# A helical minibinder against a DUF6036 protein

Our target is a DUF6036 domain-containing protein from a Nitrospirota bacterium. The site we are looking at is made mostly of loops and helices, where charged side chains lie among hydrophobic ones and stretches of accessible backbone.

Here is the target, possibly one domain of the full protein: MEQKILKQFNRIVDFLEKQPEKIELIVIGGLARYFYNLPRHTIDIDAEIKCSSSVYEKLYNFCQKANILINIGENISGWGIIPLPEGYRKRATTIKETSNLSIKVLSPIDYVFSKLARGTEQDIHDALDVCRHFKISQDAIQKHLSLVKLPLDPESRFFIERLEIFKEKLTSK

And here is the starting binder, which meets it with two helices: MTLEEEYAEVQRLYFEALKEYDILEKALDEAEETDGWTDEDYRRLHEYADLKEYIRWLRKRLRRIWRAMQREAQ

Predicted starting complex, target first:
């Protein structure tokens, strides 16, 4: 019964370990919560992958046949209007390393920024949970903001406003 | 319709789509726990996938409109 999403993830890992090339995977989104020991229900596997187009197509077909919902691509910072903080790949924490497969999870503070970038009500709750769990302070968030390349547009202004409101929520009970 | 008006409308659509995405995600999470998916749940799964693509498209539109507004401001 426990953690259907982890069983599905392990099937993906087994598949990727059989491929003849080096593959790098960074787990994000709801699946990352499991590796933070702060699980929340999720239905799809979100990750960044570095592999050839051929391996990606094989992975996609495997997941289709296995009924595994995925949101996996090569540049997760480009998925939103607000990019991830620079250096997120280097800050990612190793979960598993095999001869050909490196599996990492997004650092907690980069996860928080990914949630604030979209900023739905649930995203804000997710960000608060992770901040409180890892004791990420509002000062740490403010410092980390300098790593985000904010374009000059209204969406960046809304992001900054959202981040200010979030910092206030983080310091209150 | 001006570029400013178009930006505001696309932005409204984007935030509405994000709200729907959260609702669908929660509904699908609850259905996953029961192991008893109805025809409605499978319909929601297709809507969920379509909505992800729609949200991505709206984000691209917002960027395009903003860039056009900057060019006109010259």
């Amino acid at each position: 019964m426990e953690q259907k999403i982890l069983k599905q993830f392990n099937r993906i890992v087994d598949f990727l370990e059989k491929q003849p090339e080096k593959i790098e995977l960074i787990v994000i989104g709801g699946l990352a919560r499991y590796f933070y020991n702060l699980p929340r229900h999720t239905i799809d596997i979100d990750a960044e992958i570095k592999c050839s187009s051929s391996v990606y197509e094989k992975l996609y077909n495997f997941c289709q046949k296995a009924n595994i919902l995925i949101n996996i691509g090569e540049n997760i910072s480009g998925w939103g209007i607000i990019p991830l903080p620079e250096g997120y790949r280097k800050r990612a924490t190793t979960i598993k390393e095999t001869s050909n497969l490196s599996i990492k999870v997004l650092s907690p503070i980069d996860y928080v920024f990914s949630k604030l970038a979209r900023g739905t009500e649930q995203d804000i709750h997710d960000a608060l949970d992770v901040c409180r769990h890892f004791k990420i302070s509002q000062d740490a968030i403010q410092k980390h903001l300098s790593l985000v390349k904010l374009p000059l547009d209204p969406e960046s202004r809304f992001f900054i406003e959202r981040l200010e409101i979030f910092k206030e929520k983080l310091t209150s009970k | 319709m001006t570029l400013e008006e178009e930006y505001a409308e696309v932005q409204r659509l984007y935030f509405e789509a994000l709200k729907e995405y959260d609702i669908l995600e929660k509904a699908l999470d609850e259905a996953e726990e029961t192991d008893g998916w109805t025809d409605e749940d499978y319909r929601r799964l297709h809507e969920y996938a379509d909505l992800k693509e729609y949200i991505r498209w709206l984000r691209k539109r917002l960027r395009r409109i903003w860039r056009a507004m900057q060019r006109e401001a010259q």

Every structure and binding effect we discuss is computed, with nothing measured. We compare each mutant with the template, meaning the best design so far, and its swaps carry forward only if it becomes the new template. Swaps are always in the binder.

## The middle of helix 1 and its surroundings

We begin with Lys26Val, at a lysine that rests against target Gln122. The predicted effect is strongly positive, and this mutant becomes the template. Valine keeps that contact, while binder Lys52 replaces Arg56 in hydrogen bonding to target Asn71. A compact side chain may pack here with less loss of freedom, though the contacts hardly explain so large a gain.

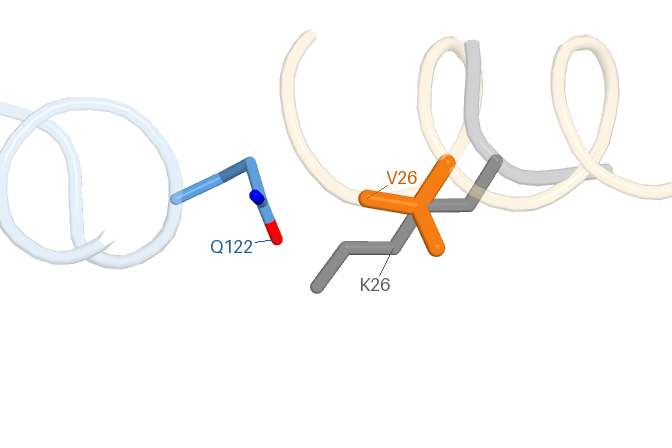
Lys26Val beside target Gln122, with the old side chain in gray, the new one in orange and the target in blue. Each close-up shows one of several predicted models, with close polar atoms joined by dashes; the description keeps to bonds found in a majority of the models.

Now take Tyr14Trp, Leu18Met and Leu45Asn together. The original residues lie against target Ile81, Arg118 and Leu69, respectively. This mutant badly underperforms in silico and has no reliable placement on the target. Disturbed packing is plausible, but we cannot single out a swap.

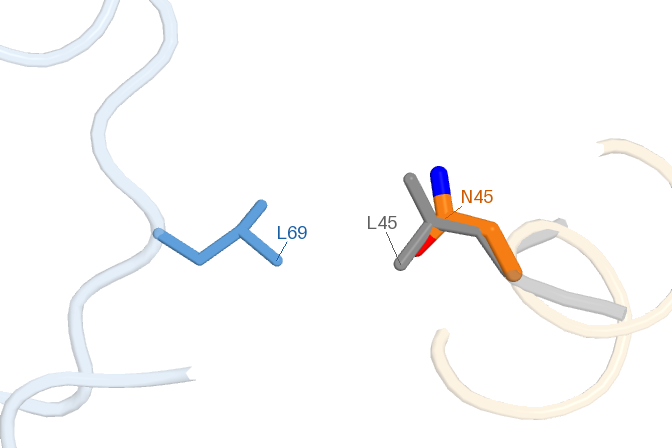
Leu45Asn near target Leu69, with the mutant laid onto the template's pose.

Asp22Tyr replaces an aspartate that nestles against target Thr120 and Gln122, hydrogen bonding to the former and to the backbone of the latter, close to the like-charged Asp123. The mutant is predicted to bind far worse, and its position is uncertain. The ring is probably too bulky for this snug polar spot.

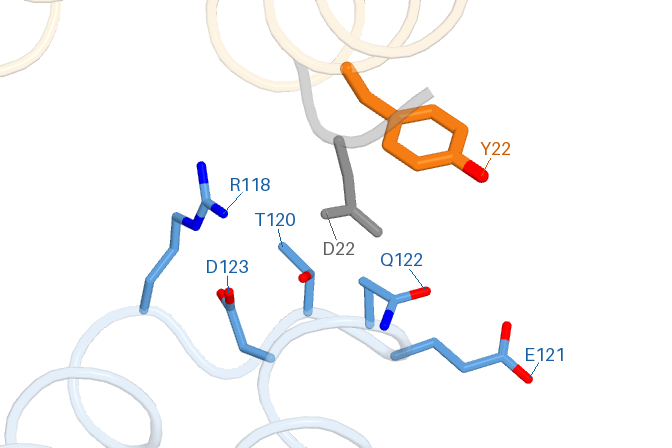
Asp22Tyr among target Thr120, Gln122 and Asp123.

## Along the length of helix 1

Glu32Arg changes a glutamate that leans on target Lys4 and Ile43 and forms a salt bridge with the lysine. It is computed to be highly unfavorable, and no dependable complex emerges. Reversing the charge likely turns attraction to Lys4 into repulsion.

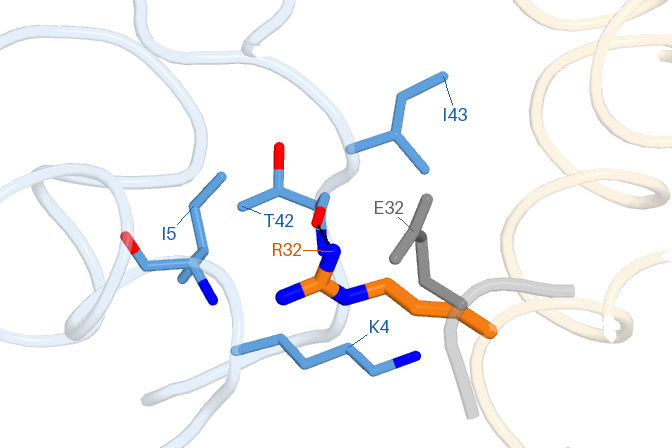
Glu32Arg near target Lys4 and Ile43.

What about Phe15Arg, where the phenylalanine only grazes target Glu155 and Arg162? The predicted effect is about neutral, so the template stays. Arginine hydrogen bonds to the backbone of target Arg118 and Gly119 but approaches the positive Arg162. Elsewhere, binder Glu33 gains a hydrogen bond to target His41, and binder Tyr21 loses its packing against Arg118. Gains and costs may cancel.

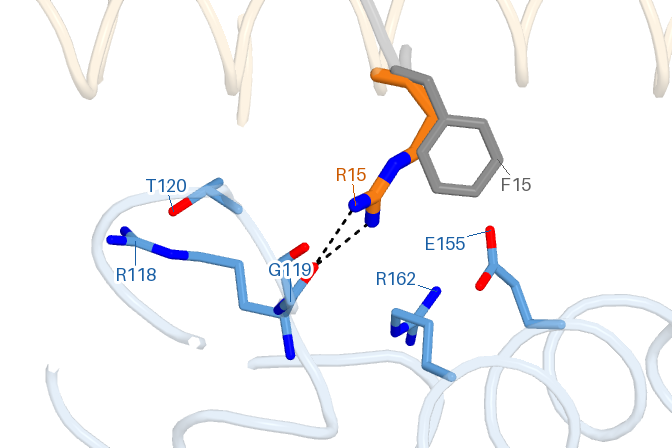
Phe15Arg with target Arg118, Gly119, Glu155 and Arg162.

Glu25Gln neutralizes a glutamate that pairs with target Arg118 while sitting near target Asp44. This mutant roughly matches the template in silico and is not kept. Glutamine merely brushes both residues, and binder Glu33 again gains its bond to target His41. Removing the charge probably gives up an attraction and a repulsion together.

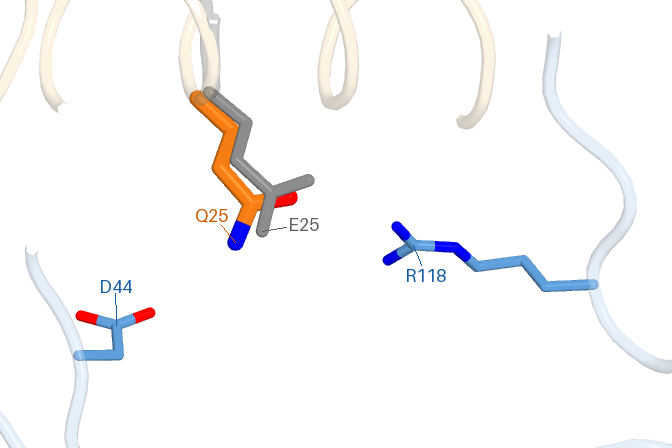
Glu25Gln with target Asp44 and Arg118.

Asp22Asn puts an amide in place of the acid that bonds to target Thr120 and the Gln122 backbone. The predicted effect is strongly negative, with no trustworthy pose. Asparagine is similar in size and can also hydrogen bond, so the contacts offer no clear explanation.

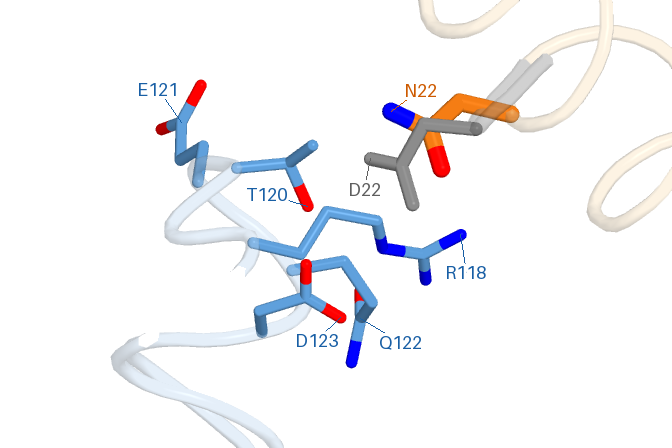
Asp22Asn beside target Thr120, Gln122 and Asp123.

## The face of helix 2

Tyr48Leu alters a tyrosine that lies against target Ile43 and hydrogen bonds to Asp44. The mutant is predicted to bind much worse and cannot be placed with confidence. Leucine is still hydrophobic, but the site presumably needs the ring's reach, its hydroxyl, or both.

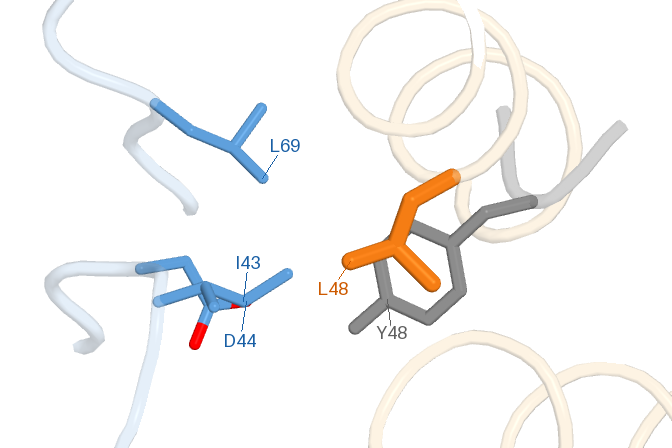
Tyr48Leu near target Ile43, Asp44 and Leu69.

With Arg59Tyr, we change an arginine that runs along target Trp79, Gly80 and Ile81 and hydrogen bonds to the Trp79 backbone. The swap is computed to be very unfavorable, leaving the binding geometry unresolved. A rigid ring may be unable to follow this backbone as a flexible arginine does.

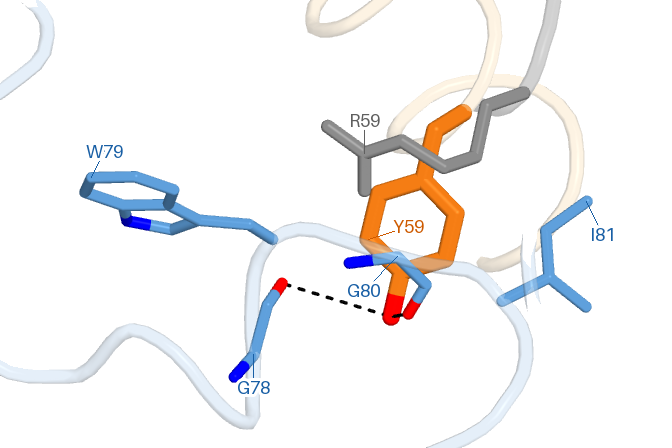
Arg59Tyr alongside target Trp79, Gly80 and Ile81.

Leu62Ser replaces a leucine in only glancing contact with target Ile81. In silico, it underperforms by a wide margin, with no settled pose. So light a contact explains little; perhaps serine weakens the helix or the binder's own packing.

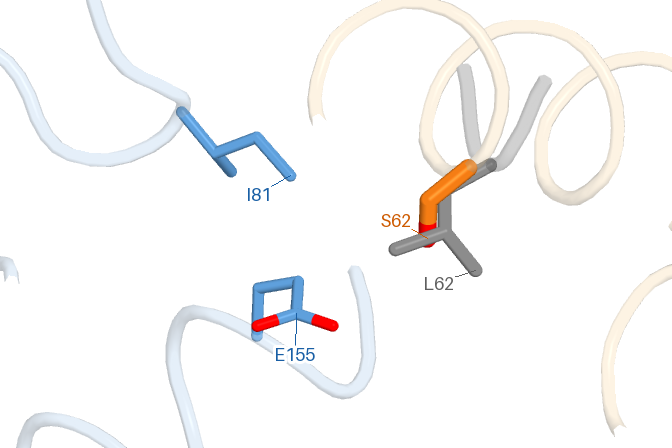
Leu62Ser with target Ile81 and Glu155.

## Across both helices

Consider Gln11Ala, Asp22Lys and Leu62Asn. The glutamine touches target Phe158 and hydrogen bonds to Glu155, the aspartate holds target Thr120 and Gln122, and the leucine skims target Ile81. Their joint predicted effect is sharply negative, and the complex is poorly defined. Lost hydrogen bonds may contribute, but the swaps cannot be separated.

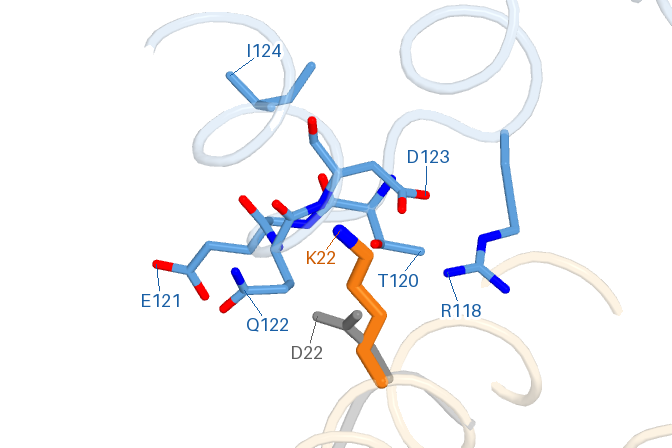
Asp22Lys near target Thr120, Gln122 and Asp123, with the mutant laid onto the template's pose.

Leu28Ala, Glu33Gly and Lys52Arg also come together. The leucine meets target Ile43, the glutamate meets target His41, and the lysine hydrogen bonds to target Asn71. This mutant is predicted to bind far worse. Alanine retains Ile43, glycine has no stable partner, and arginine touches Asn71 while forming a salt bridge with target Asp44.

The binder also shifts. Its Tyr21 trades target Arg118 for Asp44, and its Asp35 and Trp37 reach target Lys7 and Lys4. Meanwhile its Asp22 loses the Thr120 packing and the Gln122 backbone bond. The new contacts apparently fail to repay the lost ones.

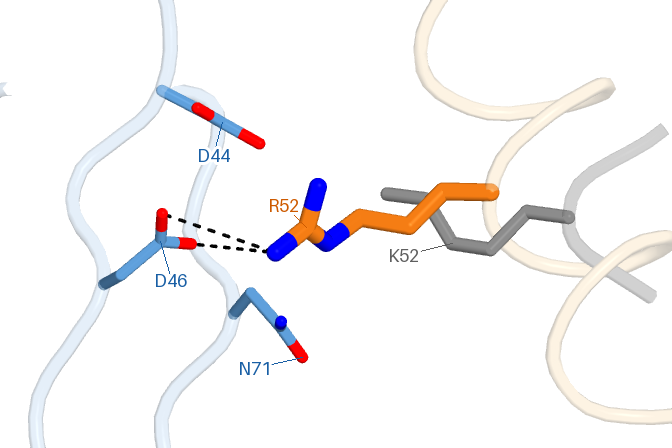
Lys52Arg among target Asp44, Asp46 and Asn71.

Lys52Leu changes just the lysine that bonds to target Asn71. It is computed to be strongly unfavorable, and no convincing arrangement appears. Leucine cannot make that bond and probably sits poorly among polar neighbors.

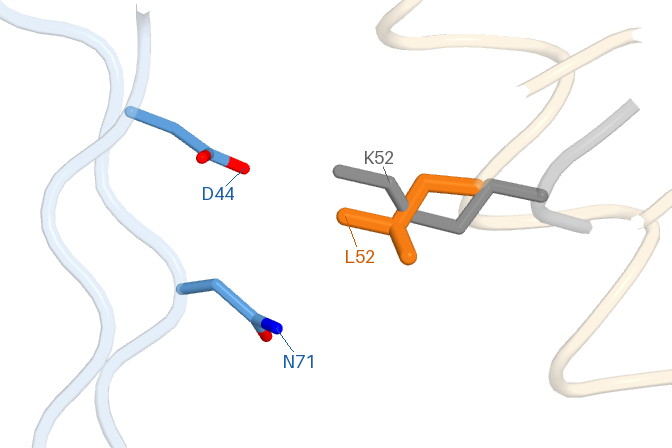
Lys52Leu near target Asp44 and Asn71.

Val26Leu, Lys52His and Arg59Tyr replace the partners of target Gln122, Asn71 and the Trp79 to Ile81 stretch, respectively. The combination greatly underperforms in silico, with its pose in doubt. Arg59Tyr was damaging alone and could suffice, so we learn little about the other swaps.

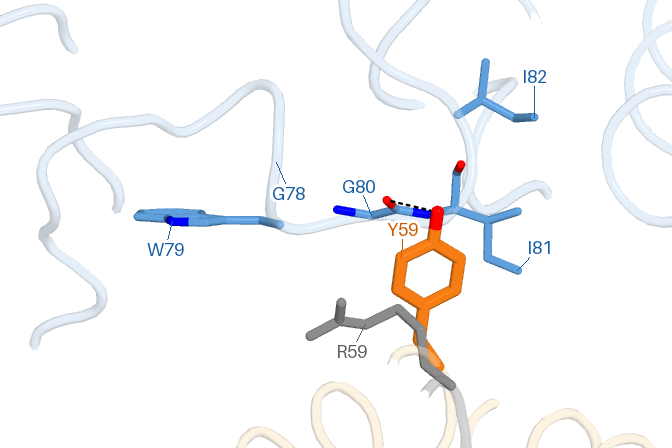
Arg59Tyr beside target Gly78 through Ile82.

## Around target Glu155, Thr120 and Gly80

Phe15Tyr adds a hydroxyl to the ring that brushes target Glu155 and Arg162. The mutant is predicted to bind better and becomes the template. Tyrosine hydrogen bonds to Glu155 and packs against target Phe158. It likely helps by adding a polar contact without bringing a positive charge near Arg162, as arginine did.

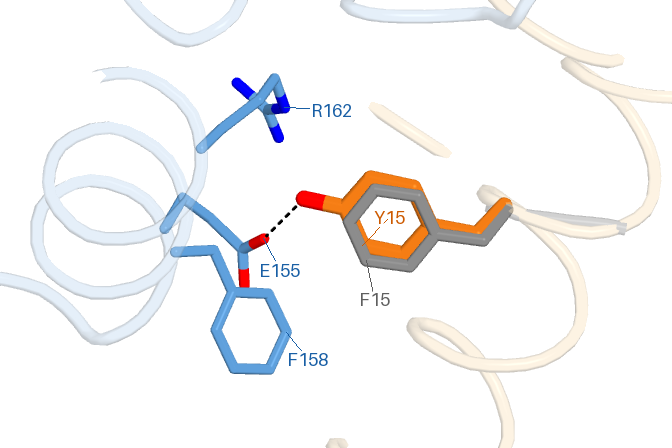
Phe15Tyr with target Glu155, Phe158 and Arg162.

Now take Asp22Asn, Glu33Gly and Arg63Lys. The aspartate bonds to target Thr120 and Gln122 near Asp123, the glutamate rests on target His41, and the arginine bonds to the backbone of target Gly80. This mutant outperforms the template in silico, and all three swaps are kept. Asparagine preserves the hydrogen bonds without a like charge beside Asp123. Glycine scarcely reaches His41, and lysine only skims Gly80 and Ile81. Charge relief may help, but Asp22Asn alone fared far worse on an earlier template, so context seems to matter and no single swap earns the credit.

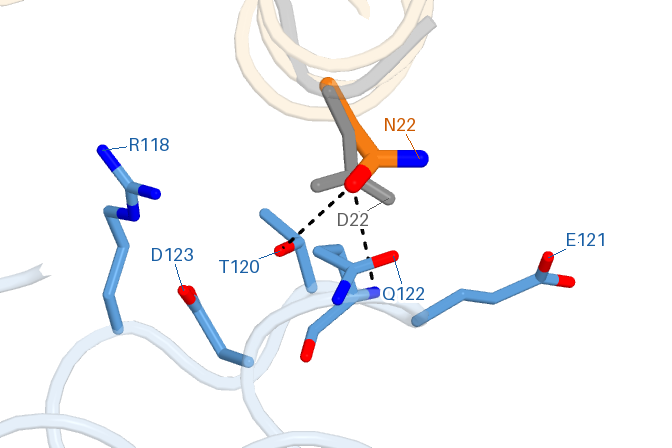
Asp22Asn with target Thr120, Gln122 and Asp123.

## The whole interface

The best design carries Phe15Tyr, Asp22Asn, Lys26Val, Glu33Gly and Arg63Lys. Its modelled interface is confident, and it is predicted to bind far better than the starting binder.

Here is its sequence: MTLEEEYAEVQRLYYEALKEYNILEVALDEAEGTDGWTDEDYRRLHEYADLKEYIRWLRKRLKRIWRAMQREAQ

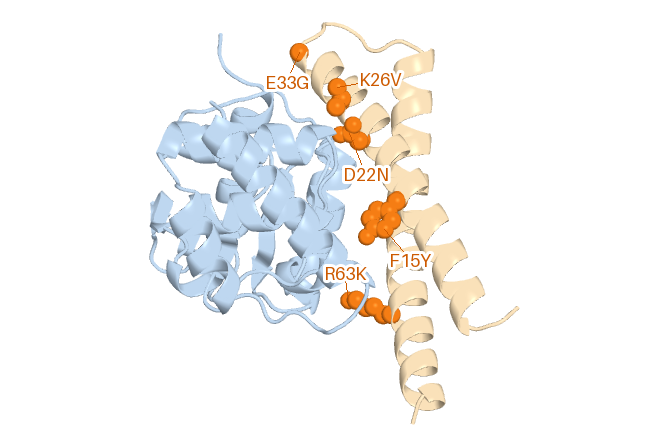
The final complex, with the target in pale blue, the binder in pale orange and side chains that differ from the start as orange spheres.

So what does this target want? On binder helix 1, the predictions favor a compact valine at 26 against target Gln122, a tyrosine at 15 for target Glu155 and Phe158, and an acid at 32 facing target Lys4. Position 22 suits a small hydrogen-bonding residue for target Thr120 and Gln122: aspartate, or asparagine in the final combination.

On helix 2, they favor tyrosine at 48 for target Ile43 and Asp44, lysine at 52 for target Asp44 and Asn71, arginine at 59 along the target's Trp79 backbone, and leucine at 62 despite its slight contact. They argue against bulk at 22, a positive charge at 32, leucine at 48 or 52, an aromatic ring at 59 and a small polar residue at 62.